# Designing an antibody Fv against a Listeria transcriptional regulator

The target, a Listeria transcriptional regulator or possibly one domain of it: MEFLSNKDICLILRKKQTTAYKIIKSLNEEMVDKGYRIVPGYVNKMYFAKRYNLTIESIDNVLKEVTLNDLQPI

The starting Fv, with heavy and light chains each numbered sequentially: VH: QVQLQESGPGLVKPSQTLSLTCSFSGFSLSTRGMGVGWIRQPSGKGLEWLAHIDWKDEKYYNPSLKSRLTISKDTSKNQVSLKITSVTAADTAVYFCARGNSKDDAIDDWGQGTLVTVSS VL: DIQMTQSTSSLSASVGDRVTITCRASQDIGDFLSWYQQKPGKAVKLLIYYASNLESGVPSRFSGSGSGTDYTLTISSLQQEDFATYFCLQSFHMPLTFGQGTKLEIK

A model of the two together, with the target as the first chain:
């Protein structure tokens, strides 16, 4: 399953949660219009990458960087 | 039913501007998610995507043709136009217009194509 | 640019045969792949969108499969009207790019 949460969108786009929510809603409305099922509150990762002209690698690198910082206590 | 038809000059001399018009029916570019694009096919060769214009008047161009392309629409006339400047023999092809949305998941309705020959 | 490769330029087959046509992308395109049929003098016809969804009005003998970089169009029992050239198109990133085409000829 390849979905991005509101938190993920905030990290990737450097936006506040309210803006990320609007982005997710807008993208999911586009997907519903195309006849595809969605998961409310989440966005399909590949569709997000398509719409924002991002590579999957760049998205993954942002999310991995945050995870590594969280897991490196001193 | 959705129909698209291309019209163009047939023959164009090198260095001139090629102007193409797509007339369509059965849908409107005022409808959310709708768009019209242009594709060409040189004789015996593959298809090349050229440009797309959507319901929001957002325009998308193949960068390989750089700034030679201009796409525009007239929503009230159900028409989309493409101009290609400074044509050469490499621009000889069958030109298609086709319907898709601005994200172009698929190109669902195509015109039958019009041949344009660039020759002196 | 994302390159789309159809490794087979032509195939010969007989009515009733099962035919597969493949398309490979130079990178993961997330199922943003569609299949088209082209016949001389006819408008190009959409067969399959989003890798596996059958377009309305297209016979059920056509199907699409694959993911990531490797995609396949299958015709389960070839009919006389299916002799044509078939193209894939990626719509993940611009510019949109087509495969070179596979011509399906009668044996």
């Amino acid at each position: 399953m390849e979905f991005l949460s509101n938190k993920d969108i905030c990290l990737i786009l450097r936006k506040k949660q309210t803006t990320a929510y609007k982005i997710i809603k807008s993208l999911n409305e586009e997907m519903v219009d195309k006849g595809y099922r969605i998961v409310p509150g989440y966005v399909n990762k590949m569709y997000f990458a398509k719409r924002y002209n991002l590579t999957i690698e760049s998205i993954d690198n942002v999310l991995k960087e945050v995870t590594l910082n969280d897991l490196q206590p001193i | 039913q959705v129909q698209l038809q291309e019209s163009g000059p047939g023959l164009v001399k090198p260095s001139q501007t090629l102007s193409l018009t797509c007339s369509f029916s059965g849908f409107s570019l005022s409808t959310r998610g709708m768009g019209v694009g242009w594709i060409r096919q040189p004789s015996g060769k593959g298809l090349e995507w050229l440009a797309h214009i959507d319901w929001k008047d957002e325009k998308y161009y193949n960068p390989s043709l750089k700034s030679r392309l201009t796409i525009s629409k007239d929503t009230s006339k159900n028409q989309v136009s493409l101009k290609i400047t400074s044509v050469t023999a490499a621009d000889t092809a069958v030109y298609f217009c086709a319907r898709g949305n601005s994200k172009d998941d698929a190109i669902d309705d195509w015109g039958q194509g019009t041949l344009v020959t660039v020759s002196s | 640019d994302i390159q789309m490769t159809q490794s087979t330029s032509s195939l010969s087959a007989s009515v009733g045969d099962r035919v597969t046509i493949t398309c490979r992308a130079s990178q993961d395109i997330g199922d943003f792949l569609s299949w088209y049929q082209q016949k001389p003098g006819k408008a190009v016809k959409l067969l399959i969108y989003y890798a596996s969804n059958l377009e309305s009005g297209v016979p059920s003998r056509f199907s699409g499969s694959g993911s990531g970089t490797d995609y396949t169009l299958t015709i389960s029992s070839l009919q006389q009207e299916d002799f044509a050239t078939y193209f894939c198109l990626q719509s993940f990133h611009m510019p949109l790019t087509f495969g070179q085409g596979t011509k399906l000829e009668i044996k």

All structures and binding effects here are computed rather than measured, so they may be mistaken.

## 1. Heavy D105N + light D28N + light S91I

Q: These substitutions remove negative charges from CDR-H3 and CDR-L1 and enlarge a CDR-L3 serine. The parent sequence, meaning the best design so far, has no reliable pose, so the original contacts are unknown. What is the predicted effect on binding?

A: Decline. The mutant also lacks a dependable pose, leaving no contacts to explain why.

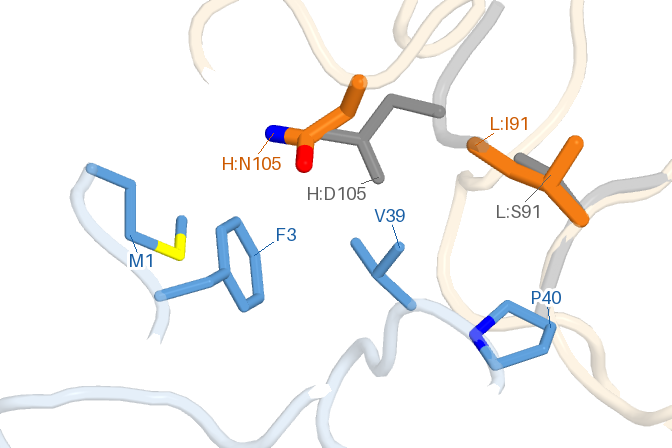
Heavy D105N and light S91I near target M1, F3, V39 and P40, with the old binder overlaid on the new pose (old side chains gray, new ones orange, target residues blue). Only one of the repeated predictions is pictured each time, with dashes for its possible hydrogen bonds; some don't hold up in repeat predictions, and the text doesn't count them.

## 2. Light I29W + light S91R

Q: A large aromatic enters CDR-L1 and a positive charge enters CDR-L3, replacing residues with no established partners. Is the mutant predicted to bind more weakly or more strongly than the parent sequence?

A: More weakly, most likely. Its placement remains uncertain, as does the cause.

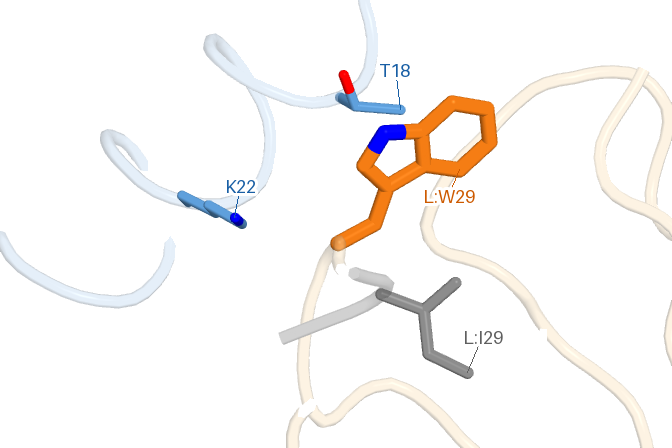
Light I29W near target T18 and K22, with the old binder overlaid on the new pose.

## 3. Heavy R32K

Q: This CDR-H1 arginine, whose contacts are unknown, becomes lysine. Does the modelled binder hold the target more or less avidly?

A: Apparently neither. The charge is conserved, no convincing pose emerges, and the starting design stays.

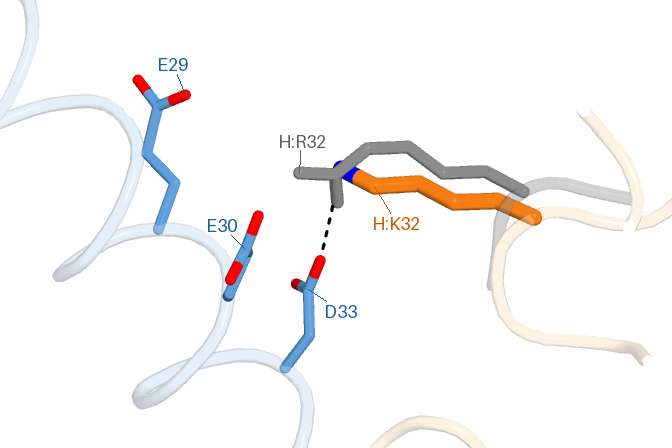
Heavy R32K beside target E29, E30 and D33.

## 4. Light F32W + light Y50R

Q: A CDR-L1 ring grows and a CDR-L2 ring gives way to arginine. Neither original residue has a reliable contact. How would you sum up the predicted effect?

A: Improvement, and a large one. The Fv now has a credible pose, with light W32 resting against target Y47 and K50 and light R50 hydrogen-bonding to target Y36. Tryptophan offers a broad face to helix side chains, while arginine can reach a loop with its hydrogen-bond donors. Either or both may explain the gain, and the pair enters the parent sequence.

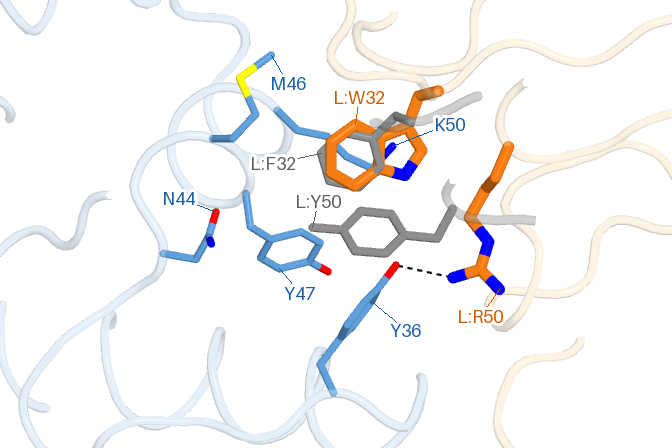
Light F32W and Y50R with target Y36, M46, Y47 and K50.

## 5. Heavy D105W + light F92Y + light H93K

Q: Heavy D105 forms a salt bridge with target K34. In CDR-L3, light F92 lies against target M46, A49 and K50. Light H93 hydrogen-bonds to the backbone of target A49 and L54 and contacts K50, N53 and L54. Should we expect weaker or stronger binding from replacing all three?

A: Much weaker, by prediction, and the pose becomes unreliable. The mutant gives up a charge pair, adds a hydroxyl at a largely nonpolar contact and puts a lysine near target K50. Any of these could be responsible.

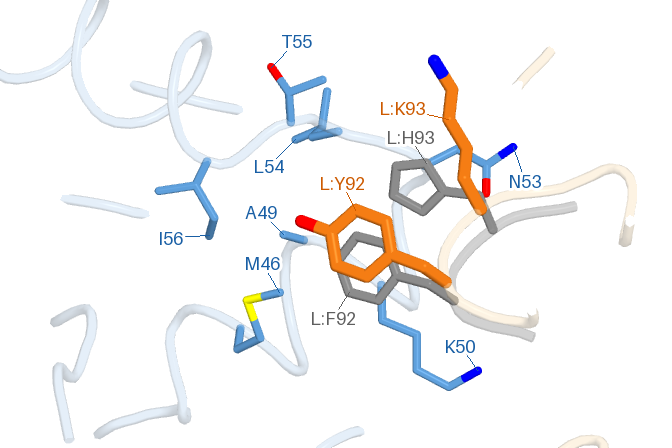
Light F92Y and H93K, overlaid on the earlier design's pose, near target M46, A49, K50, N53 and L54.

## 6. Light I29M

Q: Light I29, in CDR-L1, only grazes target M46. With flexible methionine here, is predicted binding more or less avid?

A: More avid, it seems. Methionine makes the same marginal contact, so the interface does not explain the gain. The substitution is carried forward.

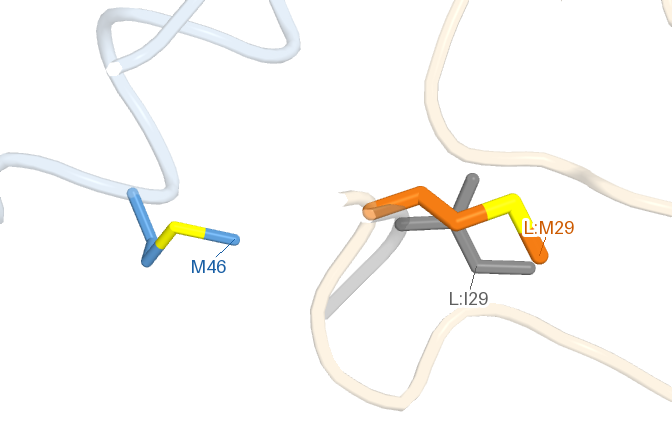
Light I29M beside target M46.

## 7. Light R50I + light F92M

Q: Light R50 hydrogen-bonds to target Y36, and light F92 covers target M46, A49 and K50. Both become aliphatic. What word describes the predicted result?

A: Decline, and a steep one. Light I50 hardly reaches target Y36, although light M92 keeps the ring's partners. Light W32 trades target M46 for K34 and Y36, while light H93 loses its hydrogen bond to target A49 and its contact with K50. The lost bonds and rearranged packing may both contribute.

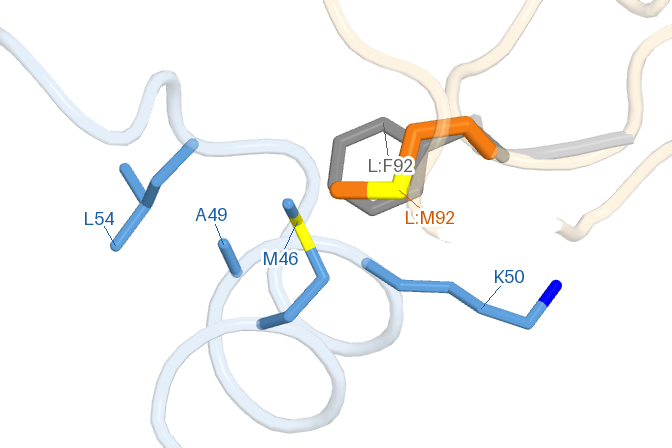
Light F92M against target M46, A49, K50 and L54.

## 8. Light F92R

Q: Now only the ring that meets target M46, A49 and K50 changes. Would arginine make predicted binding weaker or stronger?

A: Far weaker, most likely. This substitution alone leaves the Fv without a trustworthy pose. The patch probably suits a flat, nonpolar ring, whereas arginine brings a positive charge close to target K50.

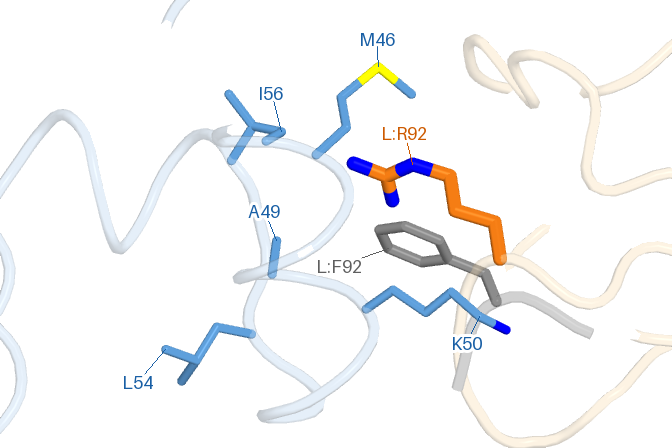
Light F92R near target M46, A49, K50, L54 and I56.

## 9. Light G30T + light F92I

Q: Light G30, in CDR-L1, just brushes target M46, while light F92 sits on the same helix. With branched side chains at both positions, does the modelled Fv bind more or less avidly?

A: Much less avidly, it seems, with no settled pose. Isoleucine may fit the patch poorly despite being hydrophobic, or threonine may disturb a loop shape that glycine allows.

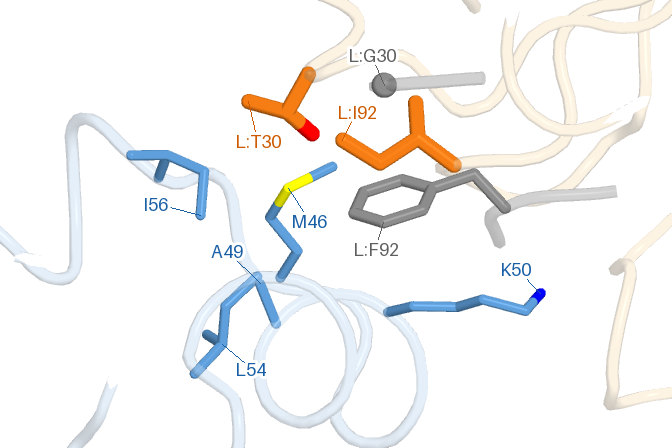
Light G30T and F92I near target M46, A49 and K50.

## 10. Heavy S102Q + light M29I + light H93L

Q: Heavy S102, in CDR-H3, makes a backbone hydrogen bond to target K34. Light M29, at the fringe of target M46, reverts to isoleucine. Light H93 bonds to the backbone of target A49 and L54 and lies against K50, N53 and L54. What is the prediction?

A: Improvement. Heavy Q102 and light I29 keep their predecessors' contacts, while light L93 gives up the histidine's bonds and rests on target N53 and T55. Light D31 gains a hydrogen bond to target Y36, and light R50 gains one to the backbone of target K34.

These gains may outweigh two apparent costs: heavy R32 loses a salt bridge with target D33, and heavy K56 approaches the like-charged target R51. No single substitution can claim the credit, and all three pass into the parent sequence.

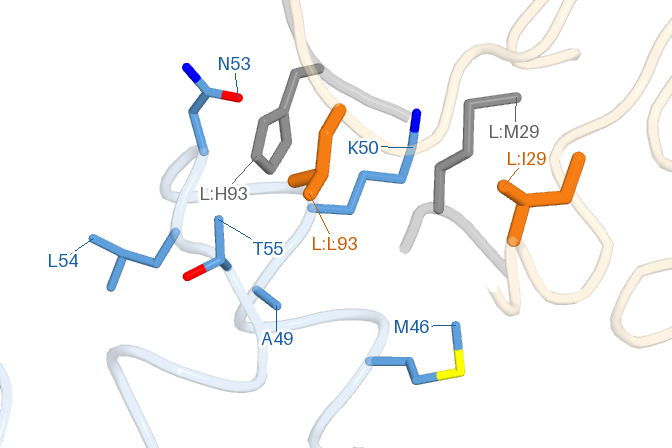
Light H93L and M29I with target M46, K50, N53 and T55.

## 11. Light F92I + light L93V

Q: Light F92 now touches target I56 as well as M46, A49 and K50, and light L93 contacts target N53 and T55. Are smaller, beta-branched residues expected to bind more weakly or more strongly?

A: Far more weakly, the prediction says, and no firm pose survives. Reduced coverage of the target is a plausible cause, though the two substitutions cannot be separated.

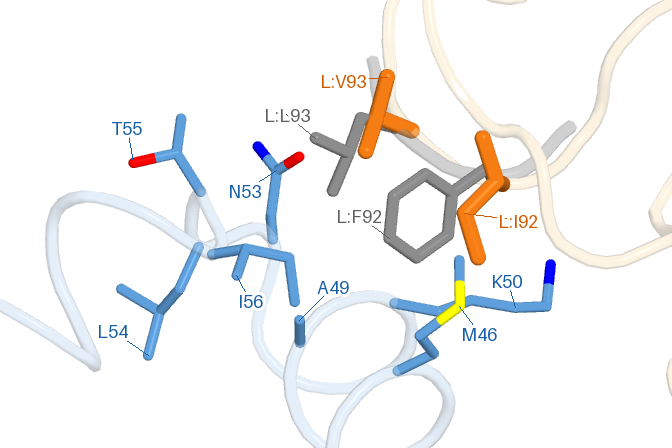
Light F92I and L93V near target M46, A49, K50, N53, T55 and I56.

## 12. Heavy Q102D + light M94Y

Q: Heavy Q102 and light M94, in CDR-L3, make backbone hydrogen bonds to target K34 and N53 respectively. After these substitutions, is computed binding more or less avid?

A: Apparently neither. Both bonds persist, probably because they do not depend on the side chain, and light Y94 also leans on target N53. The parent sequence stands.

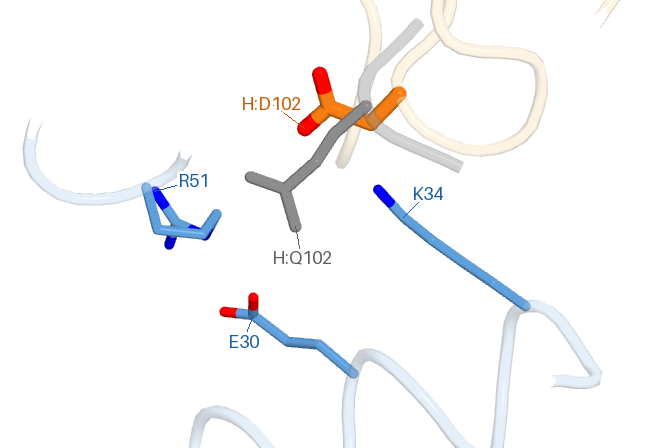
Heavy Q102D near target E30, K34 and R51.

## 13. Light R50G

Q: Light R50 hydrogen-bonds to the backbone of target K34 and lies along K34 and Y36. In brief, what is predicted when its side chain is removed?

A: Decline. Glycine makes no lasting contact, and light D31 loses its bond to target Y36. Arginine appears both to grip the target and to support a neighboring interaction.

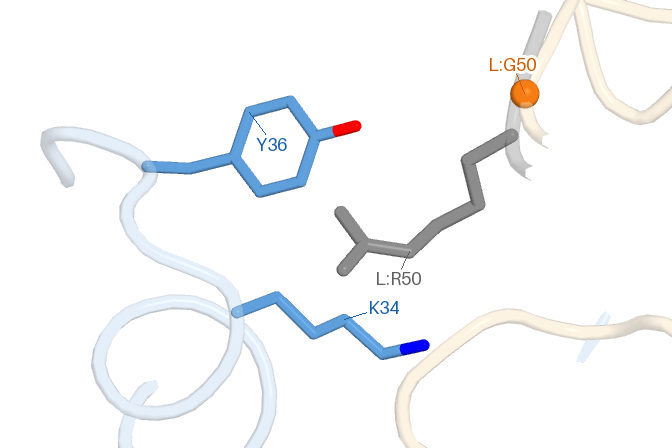
Light R50G opposite target K34 and Y36.

## 14. Heavy Q102D + heavy D104N + light M94Y

Q: Heavy Q102 and light M94 bond through the backbone to target K34 and N53, while heavy D104, in CDR-H3, has no stable partner. Is the mutant predicted to be weaker or stronger?

A: Probably neither; the two are roughly equal. The backbone bonds remain, light Y94 again contacts target N53, and heavy N104 stays unengaged, which may be why its charge matters little. Nothing is carried forward.

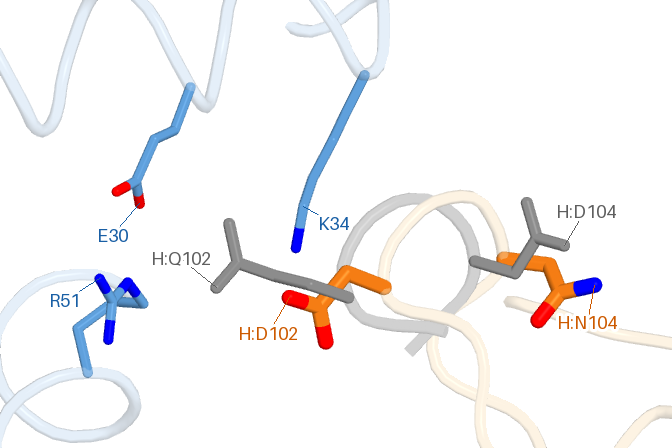
Heavy Q102D and D104N near target E30, K34 and R51.

## 15. Light R50Y

Q: The starting tyrosine returns in place of the arginine that engages target K34 and Y36. Does the modelled binder hold on more or less avidly?

A: Less avidly, it seems. Tyrosine still rests on target Y36, but the contacts with target K34 disappear, as does the bond from light D31 to target Y36. Taken with the glycine result, this suggests that bulk cannot replace arginine's reach and hydrogen bonding.

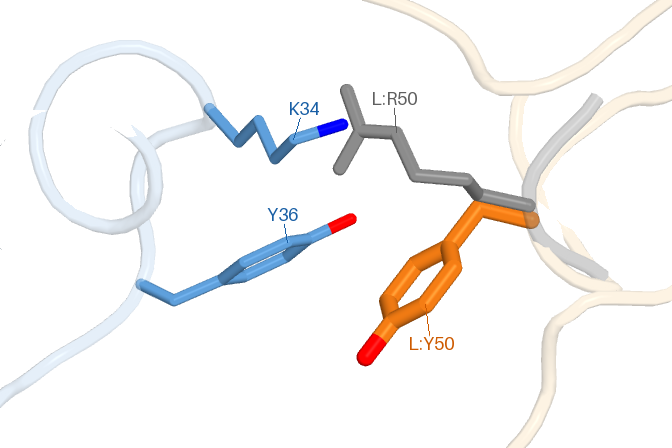
Light R50Y opposite target K34 and Y36.

## 16. Light M94Y

Q: Light M94, with its backbone hydrogen bond to target N53, now changes alone. What effect is predicted?

A: None. Tyrosine keeps the bond and adds packing against target N53 without evident benefit, so the parent sequence is retained.

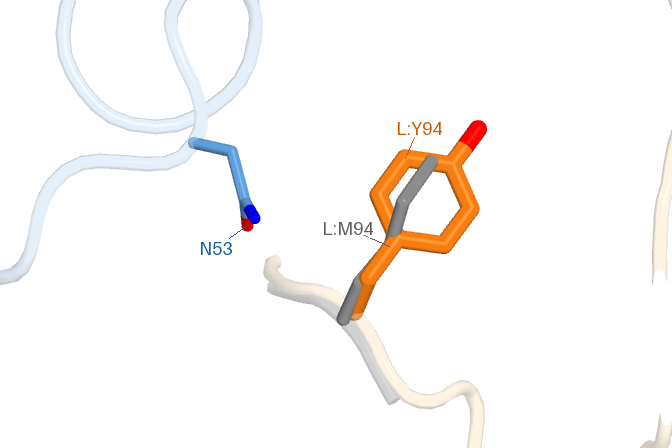
Light M94Y beside target N53.

## What the predictions favor

The best design is mutant 10, predicted to bind far better than the start. It carries heavy S102Q + light F32W + light Y50R + light H93L: VH: QVQLQESGPGLVKPSQTLSLTCSFSGFSLSTRGMGVGWIRQPSGKGLEWLAHIDWKDEKYYNPSLKSRLTISKDTSKNQVSLKITSVTAADTAVYFCARGNQKDDAIDDWGQGTLVTVSS VL: DIQMTQSTSSLSASVGDRVTITCRASQDIGDWLSWYQQKPGKAVKLLIYRASNLESGVPSRFSGSGSGTDYTLTISSLQQEDFATYFCLQSFLMPLTFGQGTKLEIK

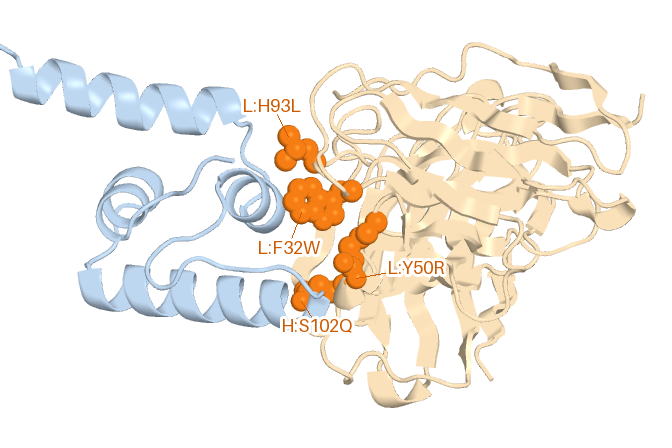
The final complex, with the target pale blue, the binder pale orange and side chains that differ from the start as orange spheres.

The predictions favor aromatic rings against the target helix bearing M46 and K50. Light W32 covers target M46, Y47 and K50, while light F92 covers target M46, A49, K50 and I56. Every mutant that replaces light F92 fares far worse, although only arginine is tested alone.

Around target K34 and Y36, the models prefer a long hydrogen-bond donor, light R50, supported by light D31. An acidic residue suits the target's lysines: heavy D105 pairs with K34 and K50, though its contribution is never isolated. Leucine at light 93 fits against target N53 and T55, but is likewise never tested alone.

Heavy 102 and light 94 bond through the backbone and tolerate the alternatives tried, as does heavy 104. The substitutions to avoid, on these predictions, are those that remove arginine from light 50 or phenylalanine from light 92.